# Editing a minibinder against protein-arginine-phosphatase

The target is a protein-arginine-phosphatase from Bacillales, an enzyme that removes phosphate from phosphoarginine. Its binding site consists of several loops bordered by helices.

Target sequence: MILYRVLFVCTGNTCRSAMAEALFRHRLEQEGIKGIEIRSAGVAAIPGGSASEGAIKALAKRNIPGDTHVSKPLDENLVRSSDLILTMTGSHKKAVVHLFPFAMDRTFTLKEFVDDDPTADIYDPYGGDDTIYEACARELEEVLSRLLQKLREHADN

Starting binder, 92 residues: QDEFPEDIEELLEAMEEVQKKLGDKFDEARLYMEYLEAMLENGIMTLDELFVIIEQMADGDDLPFKNPKNIKEIKELYKELAELIKEFKRRQ

Binder helix 3 lies against target A95, H98 and L99. The following loop reaches target T11, R16 and Y126, while helix 2 meets target A44 and I46. All structures and binding changes here are computational predictions, not observations. Each design edits the best binder so far, called the working design.

## Helix 3 and the adjoining loop

The first design changes V to R at position 52, D to N at position 62 and K to N at position 66. It is predicted to bind worse and is dropped. No reliable pose emerges. Originally, binder V52 rests on target A95, H98 and L99, K66 touches target S50, and D62 forms a salt bridge with target R16. Losing that charge pair is one plausible cause.

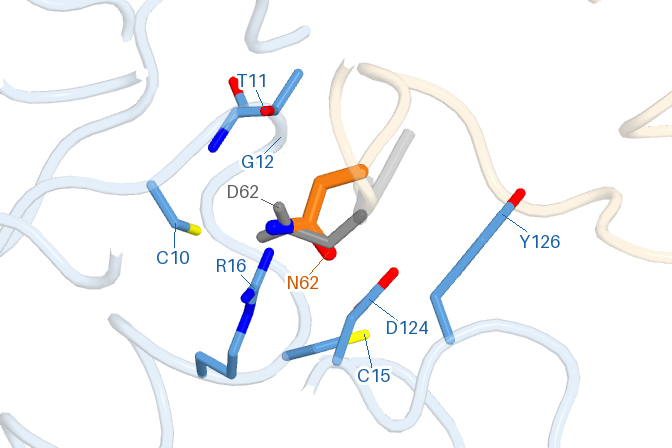
D to N at position 62, overlaid on the earlier pose, with the old side chain gray, the new one orange and target residues including T11 and R16 blue. Throughout, dashed lines are the polar contacts of just the one model drawn; the description keeps to bonds found in a majority of the models.

The next design changes Y to E at position 32, E to Q at position 49 and P to K at position 64. The predicted effect is strongly negative, so the starting binder stays. The variant cannot be placed with confidence. Binder E49 had touched target L99, while Y32 and P64 covered target A44 and I46, a nonpolar patch that probably suits charged replacements poorly.

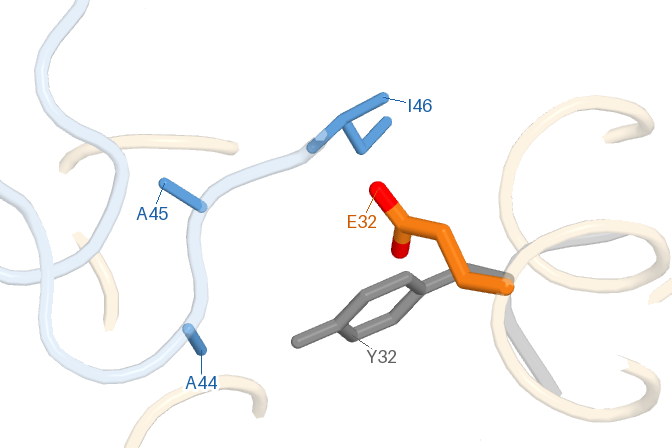
Y to E at position 32, overlaid on the earlier pose beside target A44, A45 and I46.

Changing Q to M at position 56, D to Q at position 59 and K to V at position 75 is predicted to strengthen binding, and this becomes the working design. Binder Q56 had hydrogen-bonded to target T11 and S91; M56 instead packs against T11 and H92. Binder Q59 grazes target S91, V75 makes no lasting contact, and V52 loses target H98. A flexible nonpolar chain may suit position 56, though its contribution is not isolated.

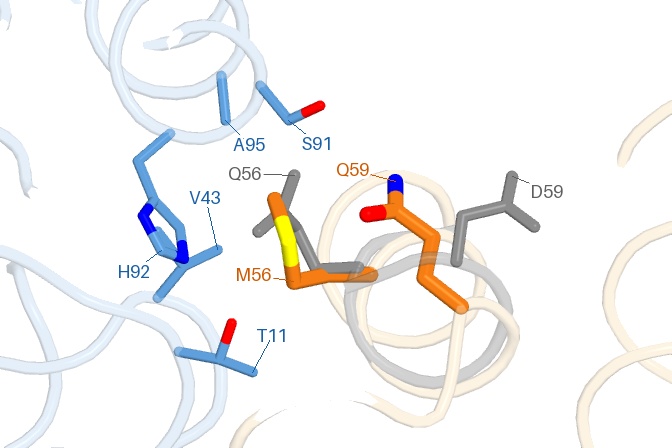
Q to M at position 56 and D to Q at position 59, with target T11, S91 and H92.

Changing E to N at position 16, I to L at position 53 and M to L at position 57 leaves predicted binding about the same, and the edits are not kept. Position 16 lies off the interface. Both leucines preserve nonpolar contact with target A44, and L53 adds target V43. Gains elsewhere, including a hydrogen bond from binder Y32 to the target A44 backbone, may offset losses that include binder D62's salt bridge.

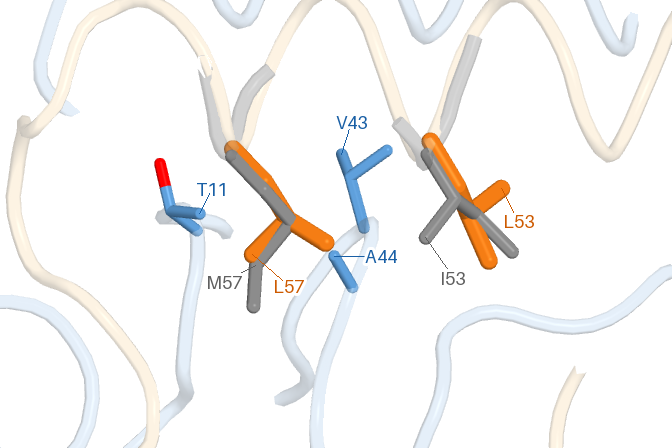
I to L at position 53 and M to L at position 57, with target T11, V43 and A44.

## Helices 2 and 3 along target V43 to I46

A design with Y to H at position 32 and F to Y at position 65 is predicted to bind better, and both edits carry forward. Binder H32 keeps target I46 but leaves A44. Y65, like the phenylalanine, touches target I46 and hydrogen-bonds through its backbone to target Y126. Elsewhere contacts are only lost, so the gain is unexplained.

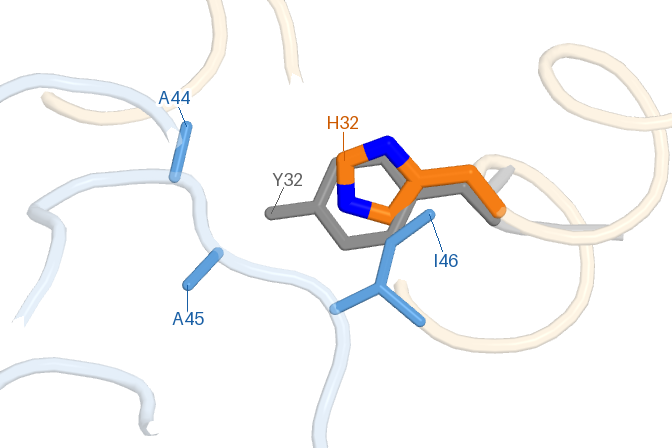
Y to H at position 32, with target A44, A45 and I46.

Changing M to I at position 56 and D to N at position 61 is predicted to impair binding severely, and neither edit stays. There is no dependable pose. Binder M56 had fitted against target T11, V43 and H92, where isoleucine, shorter and branched near the backbone, may fit poorly. Removing binder D61's charge beside target D124 should ease repulsion, but does not rescue the design.

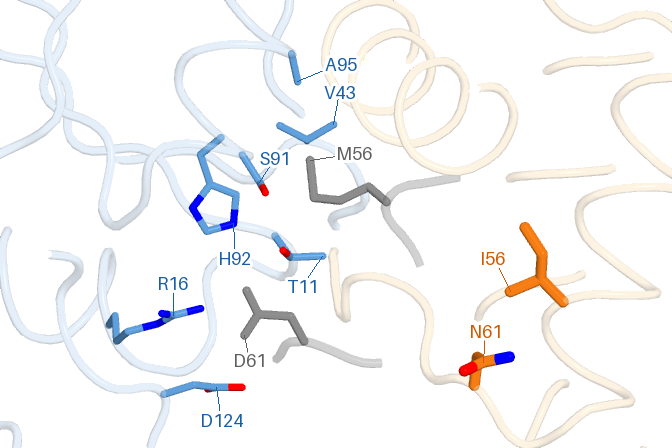
M to I at position 56 and D to N at position 61, overlaid on the earlier pose near target T11, H92 and D124.

For Q to N at position 1 with M to R at position 39, the predicted effect is positive, and the working design takes both. Neither position touches the target steadily, before or after. Binder D48 gains packing against target H98, but the contacts offer no direct explanation.

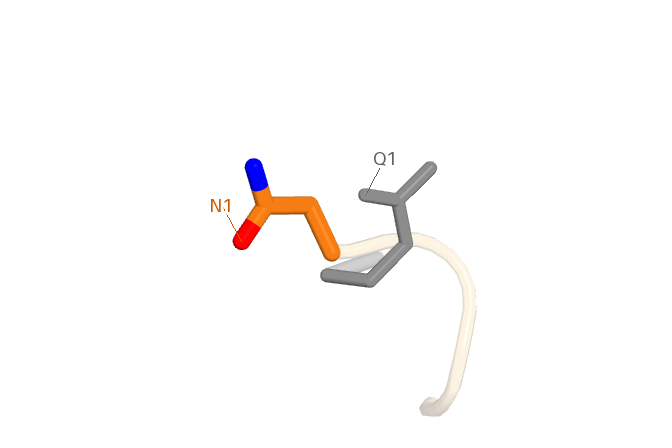
Q to N at position 1, with no target residue close enough to draw.

The next design changes L to Y at position 36, M to L at position 57 and E to D at position 73. It is predicted to bind worse and is set aside. Binder Y36 newly reaches target A44 and hydrogen-bonds to the A45 backbone. L57 keeps target A44, and D73 stays off the interface. Binder H32 gains a hydrogen bond to target A44, but P68 loses target G127, so the bulky ring may shift how the binder sits.

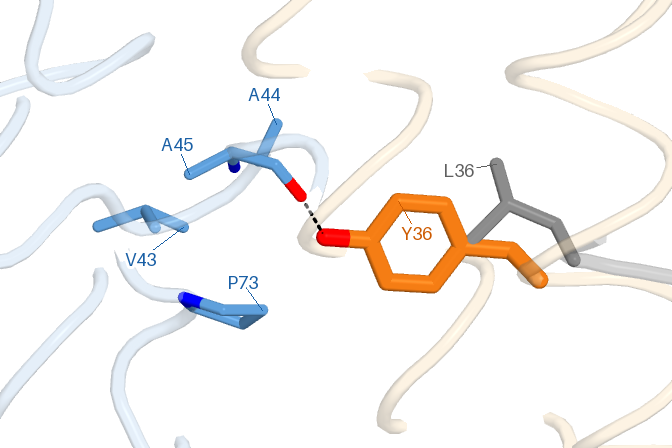
L to Y at position 36, with target V43, A44, A45 and P73.

With L to I at position 47 and M to L at position 57, the predicted effect is roughly neutral, and the working design stands. Position 47 has no steady target contact, and either side chain at 57 rests on target A44. Leucine appears tolerated there, which points to the other edits in the preceding design.

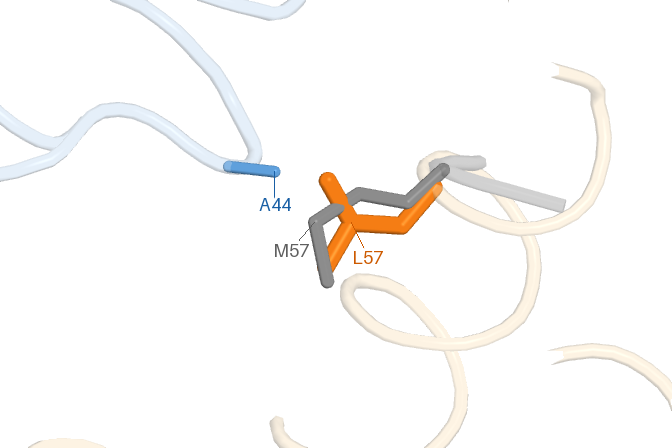
M to L at position 57, beside target A44.

## The binder loop and its flanking helices

Changing I to F at position 53 and K to H at position 66 is predicted to weaken binding greatly, and both edits are dropped. Binder F53 keeps target A44 and adds V43. H66 hydrogen-bonds to target S50, which the lysine only brushed. These added contacts do not explain the loss, although phenylalanine may be too bulky where leucine is tolerated.

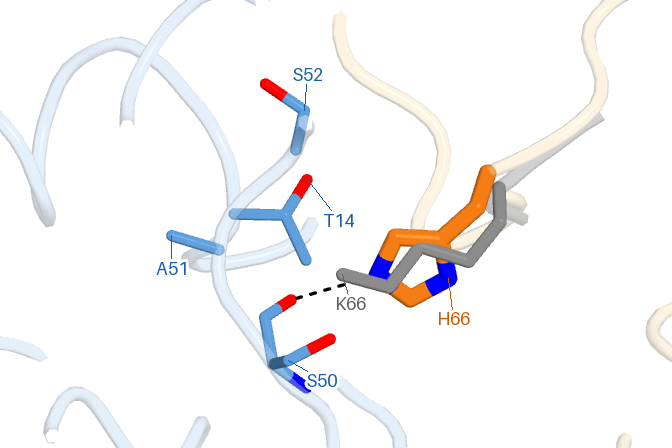
K to H at position 66, with target T14, S50, A51 and S52.

A design with E to L at position 49 and D to I at position 62 is predicted to bind far worse and is discarded. Its placement is uncertain. Binder E49 had touched target L99, while D62 paired with target R16 and hydrogen-bonded to the backbone of T11 and G12. An isoleucine side chain can make none of those polar interactions.

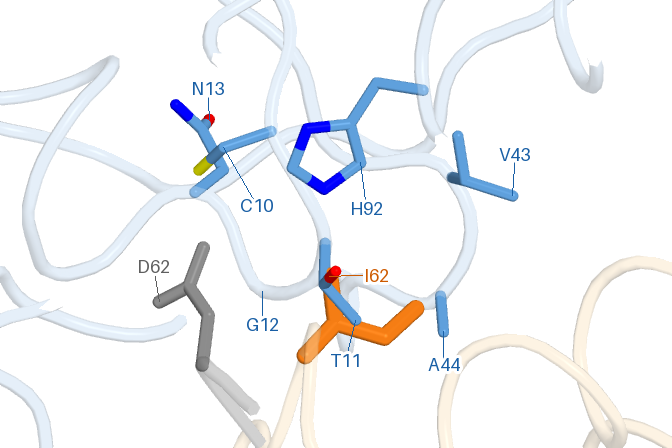
D to I at position 62, overlaid on the earlier pose near target C10, T11 and G12.

For D to N at position 62 with P to F at position 68, the predicted effect is strongly negative, so the working design is unchanged. Binder N62 still touches target T11 and keeps its backbone hydrogen bond to target D124, but loses the salt bridge and the bonds to T11 and G12. F68 keeps target Y126 and loses G127. Since asparagine resembles aspartate in shape, charge probably matters, though replacing the proline may contribute.

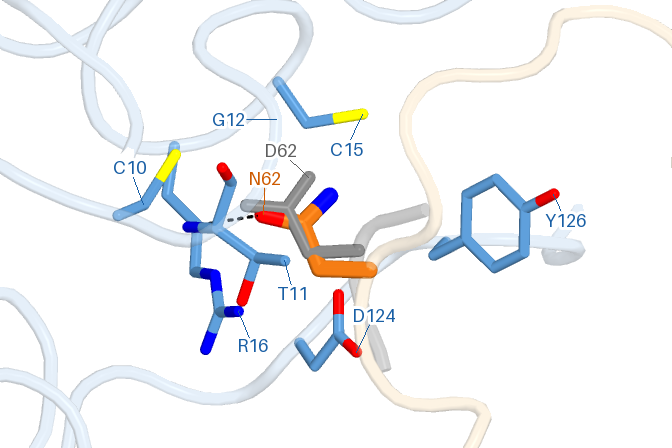
D to N at position 62, with target T11, G12, R16 and D124.

Predicted binding is essentially unchanged by I to V at position 54, N to D at position 67 and Y to M at position 78, and none is retained. None of the original residues contacts the target steadily, and afterwards only binder D67 skims target Y126, consistent with peripheral roles.

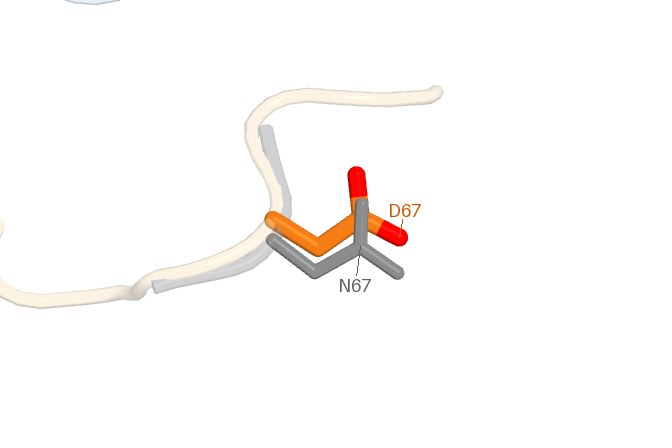
N to D at position 67, with no target residue close enough to draw.

Changing H to L at position 32, E to M at position 49 and M to S at position 56 is predicted to impair binding greatly, and the design is dropped. Binder L32 and M49 keep target I46 and L99, respectively. Serine only grazes target T11, V43 and A95, probably leaving empty the space methionine filled. Despite some new contacts elsewhere, binder D48 loses target H98 and D62 loses a hydrogen bond to target G12.

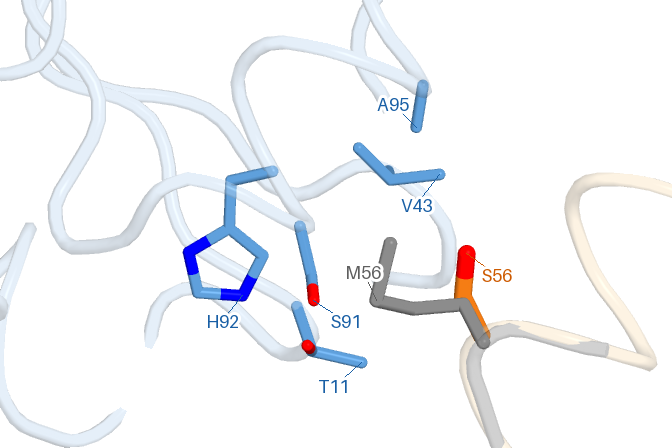
M to S at position 56, with target T11, V43, S91 and H92.

A design with V to Y at position 52 and D to T at position 61 is predicted to bind much worse and is not kept. Binder Y52 retains target A95 and L99 and adds packing and a hydrogen bond with H98. T61 touches target D124 without the former like charge. Binder M56 loses target V43, however, hinting that the large ring displaces helix 3.

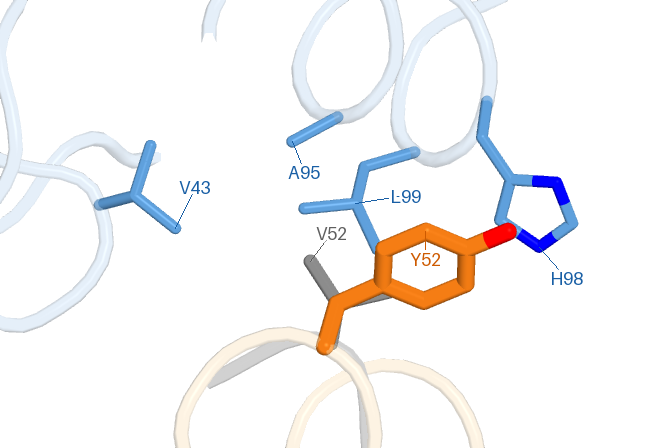
V to Y at position 52, with target A95, H98 and L99.

## The whole interface

The best design carries N1, H32, R39, M56, Q59, Y65 and V75, and is predicted to bind far better than the start.

Final sequence: NDEFPEDIEELLEAMEEVQKKLGDKFDEARLHMEYLEARLENGIMTLDELFVIIEMMAQGDDLPYKNPKNIKEIVELYKELAELIKEFKRRQ

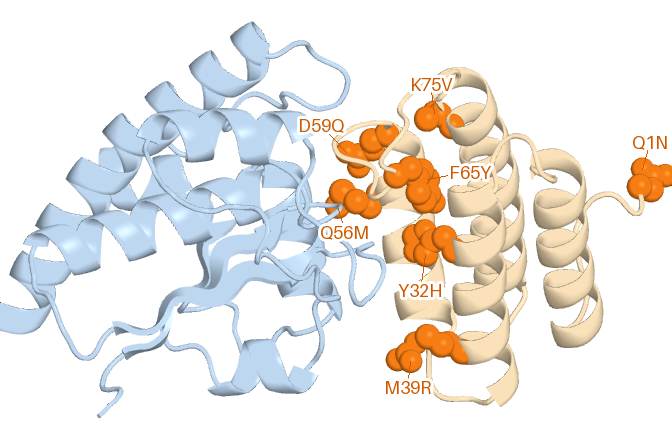
The final complex, with the target pale blue, the binder pale orange and side chains that differ from the start as orange spheres.

Because edits come in groups, preferences at single positions remain inferences. The predictions favor aspartate at binder position 62, meeting target R16 and the T11 and G12 backbone, and flexible, nonpolar methionine at 56, against target T11, V43, S91 and H92. They favor moderately sized nonpolar residues at 52, 53 and 57, with binder D48 and E49 retained beside target H98 and L99. Rings at binder H32, P64 and Y65 cover target I46, while binder L63, P68 and I71 give target Y126 nonpolar partners.

The predictions argue against neutralizing position 62, shortening 56, placing charges against target I46, or adding aromatic bulk at 36, 52 or 53. Extra contacts alone do not ensure better predicted binding.